# Shaping a minibinder interface

The target is a cyclic nucleotide-binding domain-containing protein from Sphingobacteriaceae.

Target sequence: MNNLAAALHAFSPLNAQAIEDLGKSSMSRQFAKGEVISEAGRICRHLYFLQQGLVKLYFDNGDKEFVMRFFSEESIFTGLDSYISETSSTYSIMALEPATVHSISRSRMEQLCVQHHCIETAFRKFISMAAFNMMGRVSEMLEEEAAARYDSFIRAHAALMQRISLGDLAAYLGITQVSLSRIRGKR

Starting binder sequence: MSEVVRIVASLFSRIRRKAKRRGFRRRGDFGFLLKHLGKFVPVLEHFFPRERRVIRRLWRRFRRR

Predicted starting complex, target first:
């Protein structure tokens, strides 16, 4: 499972023609570490698949940065609010490692959904899950105990610990780096 | 009751309960969460048109508190 079609197929089966048409419509691009893939304040017009690397989805509230999600290999990602509403994105997306990203334009995705009901079904299931995951992040950020939020992250995402900075983890947990260092020191 | 409506209602209930337990003394904490939660309600409305009115009502009720 190493392309957009395969990732969508996992949500709902795609027929052979749909897989081929998705492949023909996708473009591959390399991003350097620290390179912005999609910028807040602009309209996000692409759906992305992460073949290799790690990215963060984040925003700035004027005072500090918050990381909503990390995405690793085989993930589909986009500025979901902006992609669907066609309004300015709340979020930026940045490569945290050198990344190979496949993209397809929203307009081409829409054409493929009209042409192939199976693509529309898979896309709807993916988007529903993505929306629930983003809303679930709000619930996770509200967990009263910061140590509990850290412990939950380690249990769910242990492999990411060697790949993300402490600054980005602190921004994901909604705490300062000082607080994070203290929590980690007691482990 | 539709599954999406059940999931959304449950999510809003859990979020409200957790926010109350933290005793939001900083005005930005709840506003920040409302902002982000509100960005995804229209996404659900778009892909669940049969449930759109109920989802919107749940969001309006949640936001008022």
């Amino acid at each position: 499972m190493n392309n957009l079609a395969a990732a969508l197929h996992a949500f709902s089966p795609l027929n052979a023609q749909a897989i081929e048409d998705l492949g023909k419509s996708s473009m591959s691009r390399q991003f350097a570490k620290g390179e912005v893939i999609s910028e807040a304040g602009r309209i996000c017009r692409h759906l992305y698949f992460l073949q290799q690397g790690l990215v963060k989805l984040y925003f700035d509230n004027g005072d500090k940065e918050f990381v909503m999600r990390f995405f690793s290999e085989e993930s589909i990602f986009t500025g979901l609010d902006s992609y669907i509403s066609e309004t300015s994105s709340t979020y930026s997306i940045m490569a945290l490692e050198p990344a190979t990203v496949h993209s397809i334009s929203r307009s081409r995705m829409e054409q493929l959904c009209v042409q192939h009901h199976c693509i529309e079904t898979a896309f709807r299931k993916f988007i529903s899950m993505a929306a629930f995951n983003m809303m679930g992040r709000v619930s996770e950020m509200l967990e009263e105990e910061a140590a509990a939020r850290y412990d939950s992250f380690i249990r769910a995402h242990a492999a990411l610990m060697q790949r993300i900075s402490l600054g980005d983890l602190a921004a994901y947990l909604g705490i300062t780096q000082v607080s994070l260092s203290r929590i980690r020191g007691k482990r | 009751m539709s599954e999406v409506v059940r999931i959304v209602a449950s999510l809003f209930s859990r979020i409200r309960r957790k926010a109350k337990r933290r005793g939001f003394r900083r005005r930005g904490d709840f506003g920040f969460l409302l902002k982000h939660l509100g960005k995804f309600v229209p996404v659900l409305e778009h892909f669940f048109p049969r449930e759109r009115r109920v989802i919107r009502r749940l969001w309006r009720r949640f936001r008022r508190r």

Every structure and binding outcome here is a computational prediction, not a measurement.

## The binder's third helix and its neighbours

Problem 1. Say what the binder changes F40V and F47E do to the interaction with the target.

Solution. They are predicted to loosen it greatly. F40 normally sits among target L80, Y91, M134 and M135, and F47 beside target I84 and I127. Losing hydrophobic surface may matter, but the variant cannot be placed reliably, and neither change can be blamed alone.

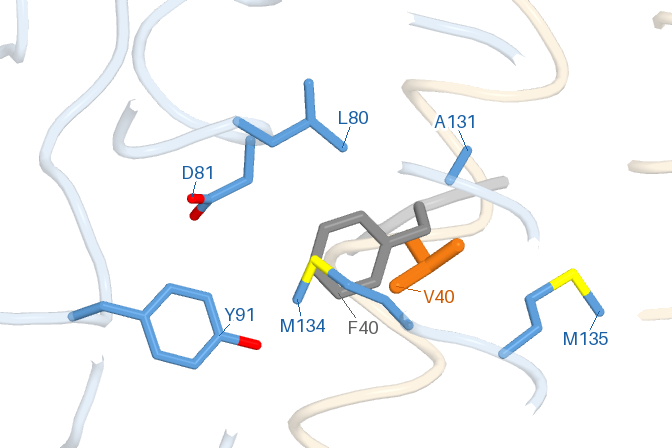
F40V is shown near target L80, Y91 and M135, with the old side chain gray, the new orange and target residues blue. Dashes in these pictures mark polar contacts in a single prediction; the text counts only contacts that most of the models share.

Problem 2. Should we worry that F24V and K39L might wreck binding?

Solution. No, they are predicted to enhance it, and this becomes the working design. Where K39 only grazed the target, leucine rests against its D81, T90 and Y91. V24 keeps little contact with target L142, so leucine's nonpolar packing is the likelier benefit.

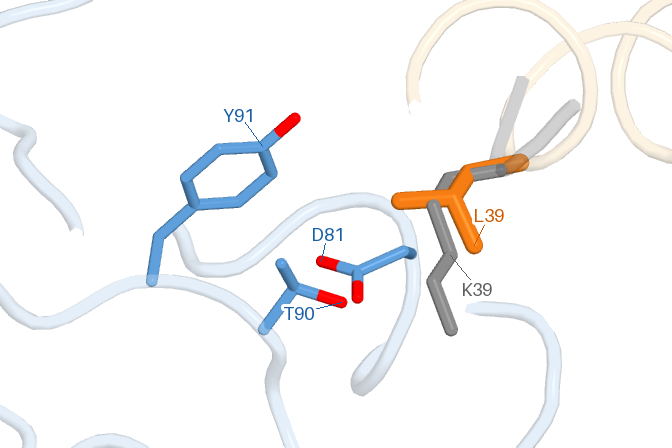
K39L is shown beside target D81, T90 and Y91.

Problem 3. What is the binding outcome of I15T, A19I, F30N and F40N?

Solution. No meaningful shift is predicted, and the working design stays. T15 and N30 hardly reach the target, and N40 loses target L80 and Y91 while keeping M135. New packing, including I19 against target L142, may compensate.

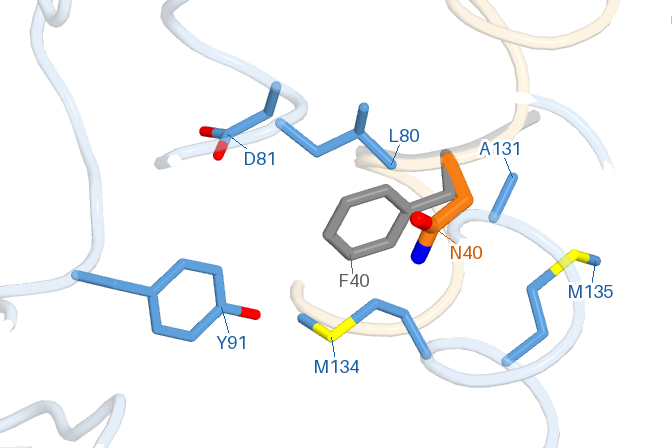
F40N is shown with target Y91, A131 and M135.

Problem 4. Say what R22L, F30L, F32A and F47L do to the interaction.

Solution. They loosen it sharply in the prediction, leaving no dependable arrangement. Leucine cannot reproduce R22's hydrogen bond to the target's E143 backbone, and alanine lacks the ring that F32 lays against target F59 and F66. Individual effects remain unresolved.

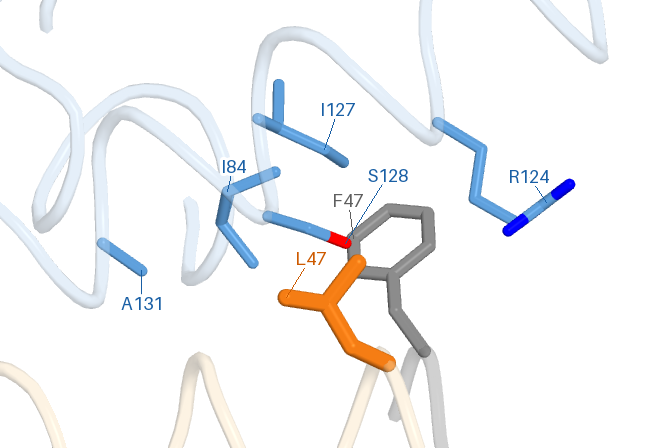
F47L is shown near target I84, R124 and I127.

Problem 5. Is there reason to fear that I15L and H36L spoil binding?

Solution. Yes, binding is predicted to worsen greatly. I15 lies against target V138 and S139, while H36 meets target F59 and hydrogen-bonds to Y91. Leucine cannot supply that bond, a possible explanation that the uncertain structure cannot confirm.

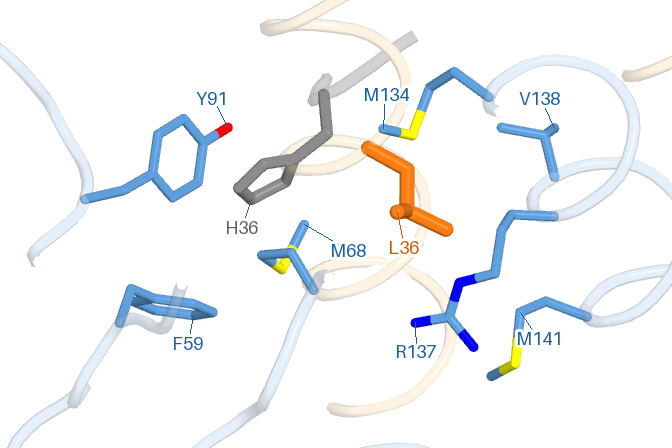
H36L is shown with target F59 and Y91.

## The target surface from F132 to E145

Problem 6. What is the binding outcome of F12M, I15L, R22L and L39K?

Solution. A large predicted reduction. The step undoes the leucine at 39 and alters the binder's partners for target M135, S139 and L142. Without a trustworthy complex, the cause stays open.

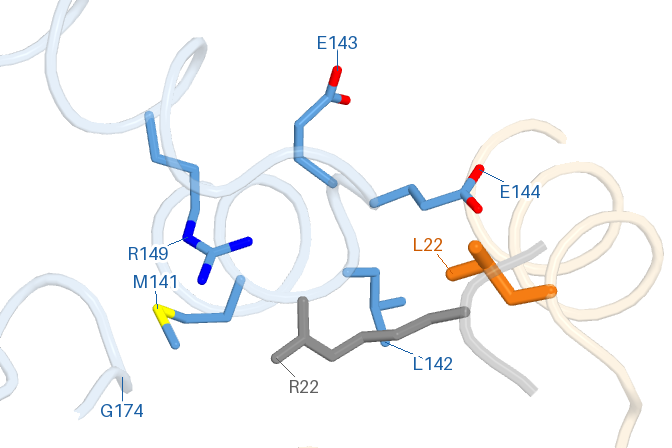
R22L is shown near target L142, E143 and R149.

Problem 7. Say what I7R, F32E, L37A and F40H do to the interaction.

Solution. They are expected to loosen it severely. Hydrophobic side chains facing target F132, F59, F66 and M135 become charged, smaller or more polar together. Their combined loss may be too much, though the variant's placement is unreliable.

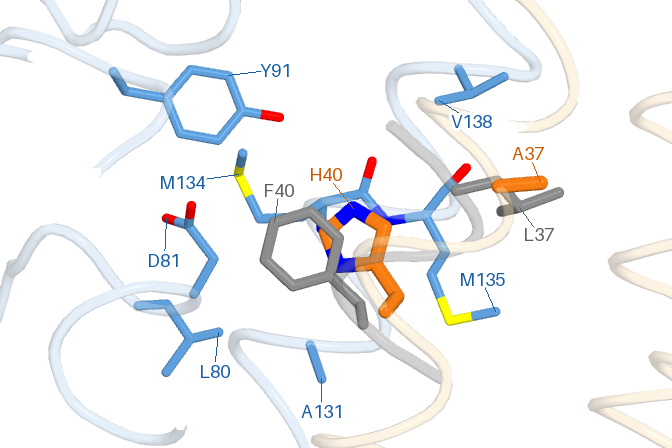
F40H and L37A are overlaid on the earlier design's pose, near target Y91, M135 and V138.

Problem 8. Should we worry that L11M and L33D might wreck binding?

Solution. Yes, predicted binding is much worse. M11 still meets target M135, but D33 loses leucine's contact with target M141, plausibly because a carboxylate suits this greasy patch poorly. Binder K18 also loses its hydrogen bonds to target S139.

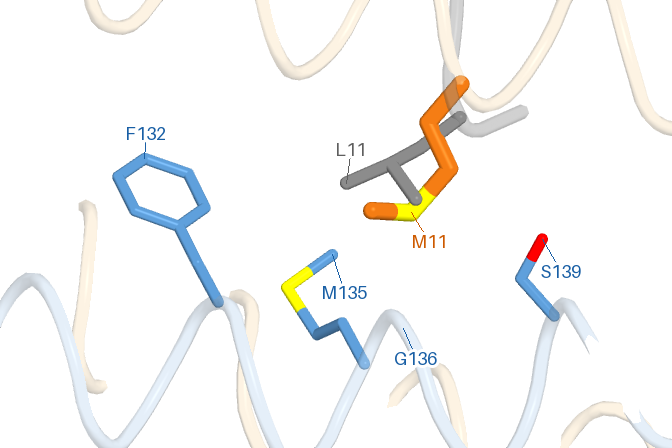
L11M is shown with target F132, M135 and S139.

Problem 9. What is the binding outcome of F12I, R21A, R22K and L33M?

Solution. A steep computed reduction. K22 forms a salt bridge with target E145 and M33 packs more widely, but I12 loses target M135. The hydrogen bonds from binder R22 to target E143 and from binder K18 to target S139 disappear, perhaps outweighing the gains.

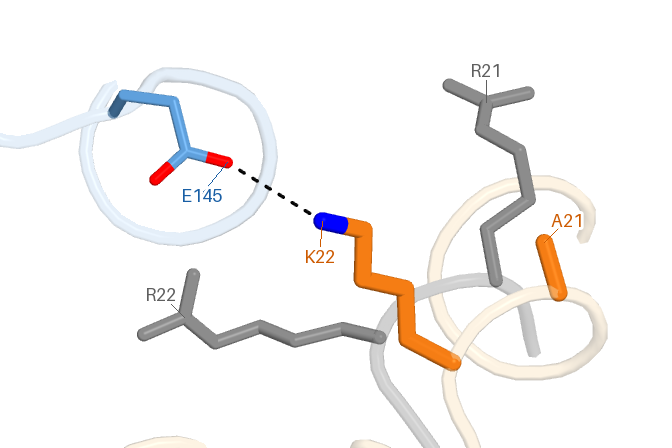
R22K and R21A are shown with target E145, the old binder overlaid on the new pose.

Problem 10. Say what R14P and F47Q do to the interaction.

Solution. They loosen the modelled interaction greatly, and no credible complex emerges. R14 only brushes target S139, but proline could disrupt the binder's first helix. Glutamine also replaces a ring lying against target I84 and I127. Either could contribute.

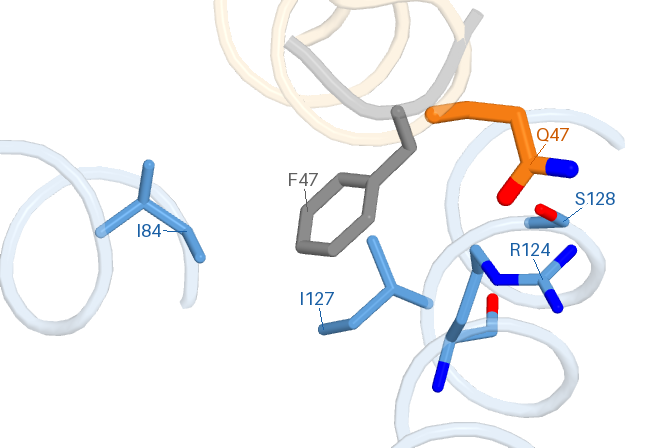
F47Q is shown near target I84, R124 and I127.

Problem 11. Is there reason to fear that V8M and R22Y spoil binding?

Solution. Yes, it is predicted to weaken greatly. M8 settles against target F132, but Y22 keeps none of arginine's contacts with target L142 and E143. As in steps 8 and 9, binder K18 loses its bond to the target's S139 backbone, suggesting that this polar attachment matters.

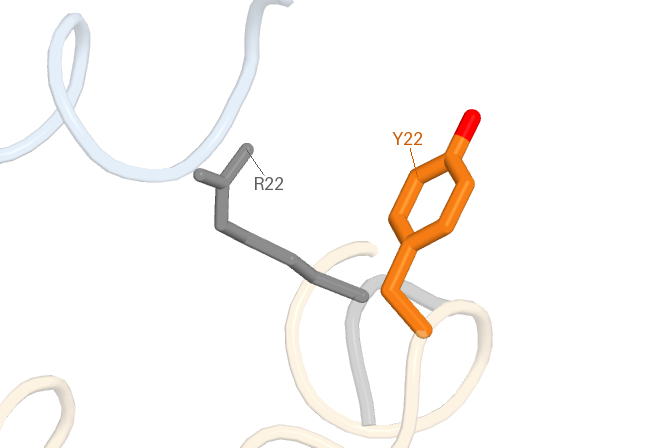
R22Y is shown with the old binder overlaid on the new pose and no target residue within drawing range.

Problem 12. What is the binding outcome of I7R and L11I?

Solution. A predicted improvement, and both changes join the working design. R7 still rests on target F132, and I11 on target M135. Arginine can lie along an aromatic ring, and binder V8 now packs there too. Other contacts vanish, including R22's bond to target E143, so the gain is not clearly explained.

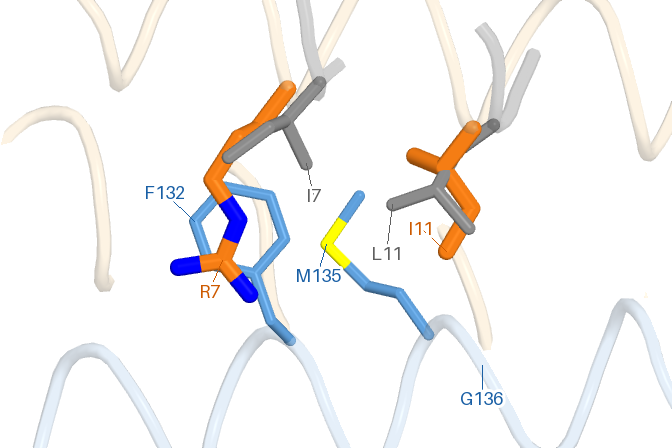
L11I and I7R are shown beside target F132 and M135.

## Along the binder's third helix to the following loop

Problem 13. Say what L37A and F48H do to the interaction.

Solution. Nothing notable; the predicted interaction holds, and the pair is not kept. Position 37 trades target M135 for V138, while H48 replaces packing against target S128 with a hydrogen bond. These exchanges appear roughly even.

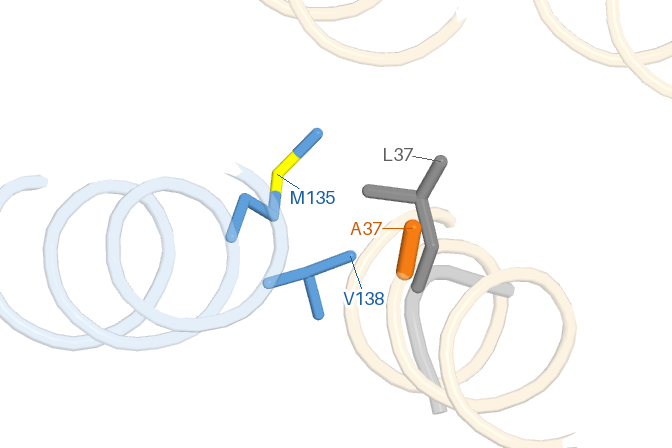
L37A is shown with target M135 and V138.

Problem 14. Should we worry that R7E and L39Q might wreck binding?

Solution. Yes, binding is predicted to fall sharply. Q39 hydrogen-bonds to target T90 but gives up leucine's packing, including against target Y91. E7 still touches target F132, though negative charge suits an aromatic face less well. Either change might be responsible.

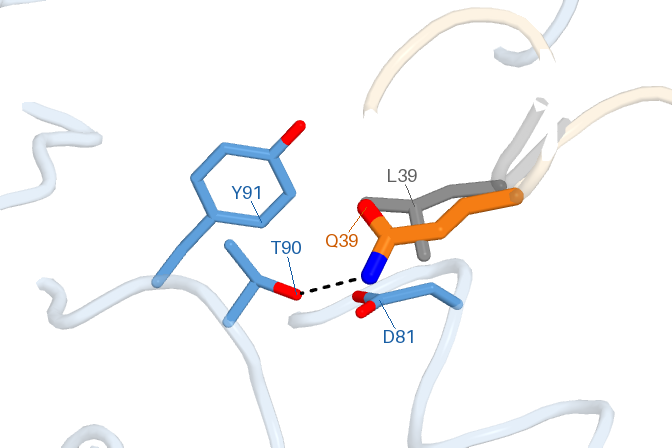
L39Q is shown beside target D81, T90 and Y91.

Problem 15. What is the binding outcome of F30Y, H46K, F47V and F48H?

Solution. A computed improvement, and all four enter the working design. Y30 reaches target L142, K46 reaches target I84, and V47 fits against target R124, I127 and S128. H48 both packs against that serine and hydrogen-bonds to it. Binder R21 also gains a salt bridge to target E144. The broader coverage may explain the gain, but no change is isolated.

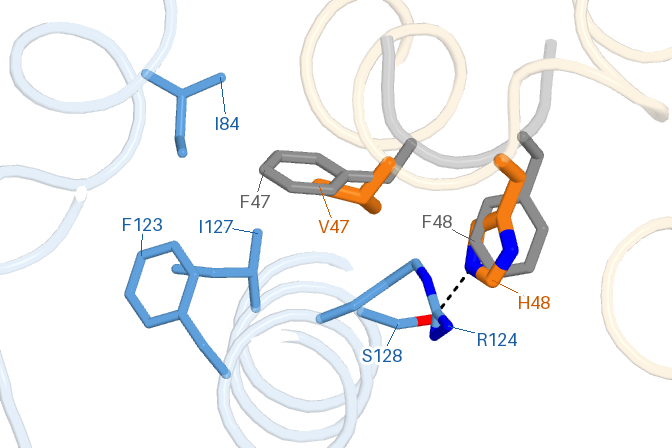
F47V and F48H are shown near target R124, I127 and S128.

Problem 16. Say what I15Q, Y30E, H36F and V43Y do to the interaction.

Solution. They are predicted to loosen it drastically. Phenylalanine cannot make H36's bond to target Y91, and tyrosine may crowd V43's niche among target L80, I84 and A131. Both ideas are tentative, since the binder's position is uncertain.

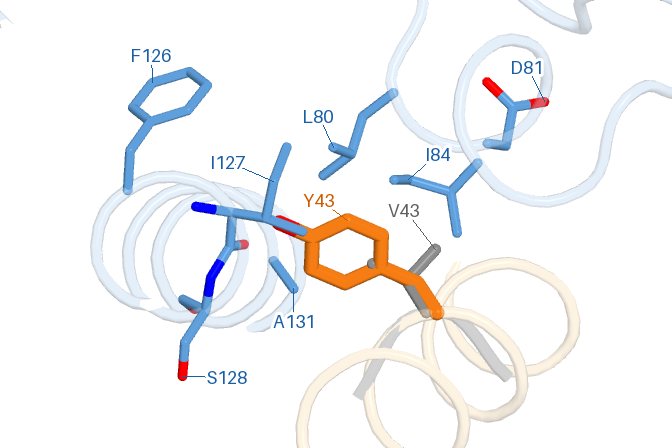
V43Y is overlaid on the earlier design's pose, near target L80, I84 and A131.

Problem 17. Is there reason to fear that V4M, R14S, L39F and V43Q spoil binding?

Solution. Yes, modelled binding is far weaker. M4 retains target F132 and S14 bonds to target S139, but F39 loses target Y91 and Q43 loses target L80 and A131. Poorer hydrophobic fit along the third helix is a reasonable inference.

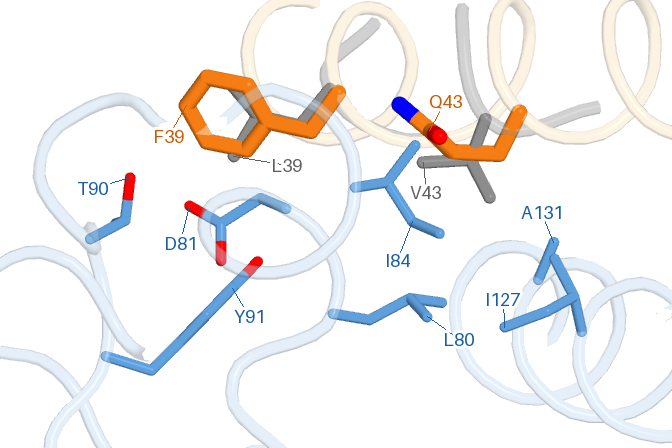
V43Q and L39F are shown with target L80, I84, T90 and Y91.

## The whole interface

The best design comes from step 15 and is predicted to bind far better than the start. It carries I7R, L11I, F24V, F30Y, K39L, H46K, F47V and F48H.

Final binder sequence: MSEVVRRVASIFSRIRRKAKRRGVRRRGDYGFLLKHLGLFVPVLEKVHPRERRVIRRLWRRFRRR

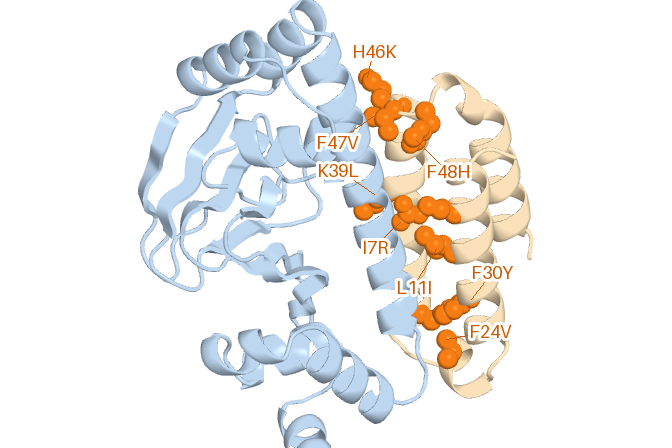
The final complex shows the target in pale blue and the binder in pale orange, with changed side chains as orange spheres.

The predictions favor broad, mostly nonpolar coverage. Binder V4, V8, I11, F12 and L44 cover target F132 and M135, joined by R7, while binder V24, Y30 and L33 surround target L142. Along the third helix, they favor an aromatic ring at 32 against target F59 and F66, a hydrogen-bonding histidine at 36 and leucine at 39 against target Y91, and compact valine at 43. F40 packs widely, although asparagine is tolerated there in one combination.

The favored polar contacts join binder K18 to target S139, binder R21 to target E144, and binder H48 to target S128. Every step replacing R22 fares poorly, though the final contacts do not explain why.

The predictions argue against acids at 32 or 33, large or polar residues at 43, lysine or glutamine at 39, and proline within the first helix. Because every step combines changes, these preferences remain inferences.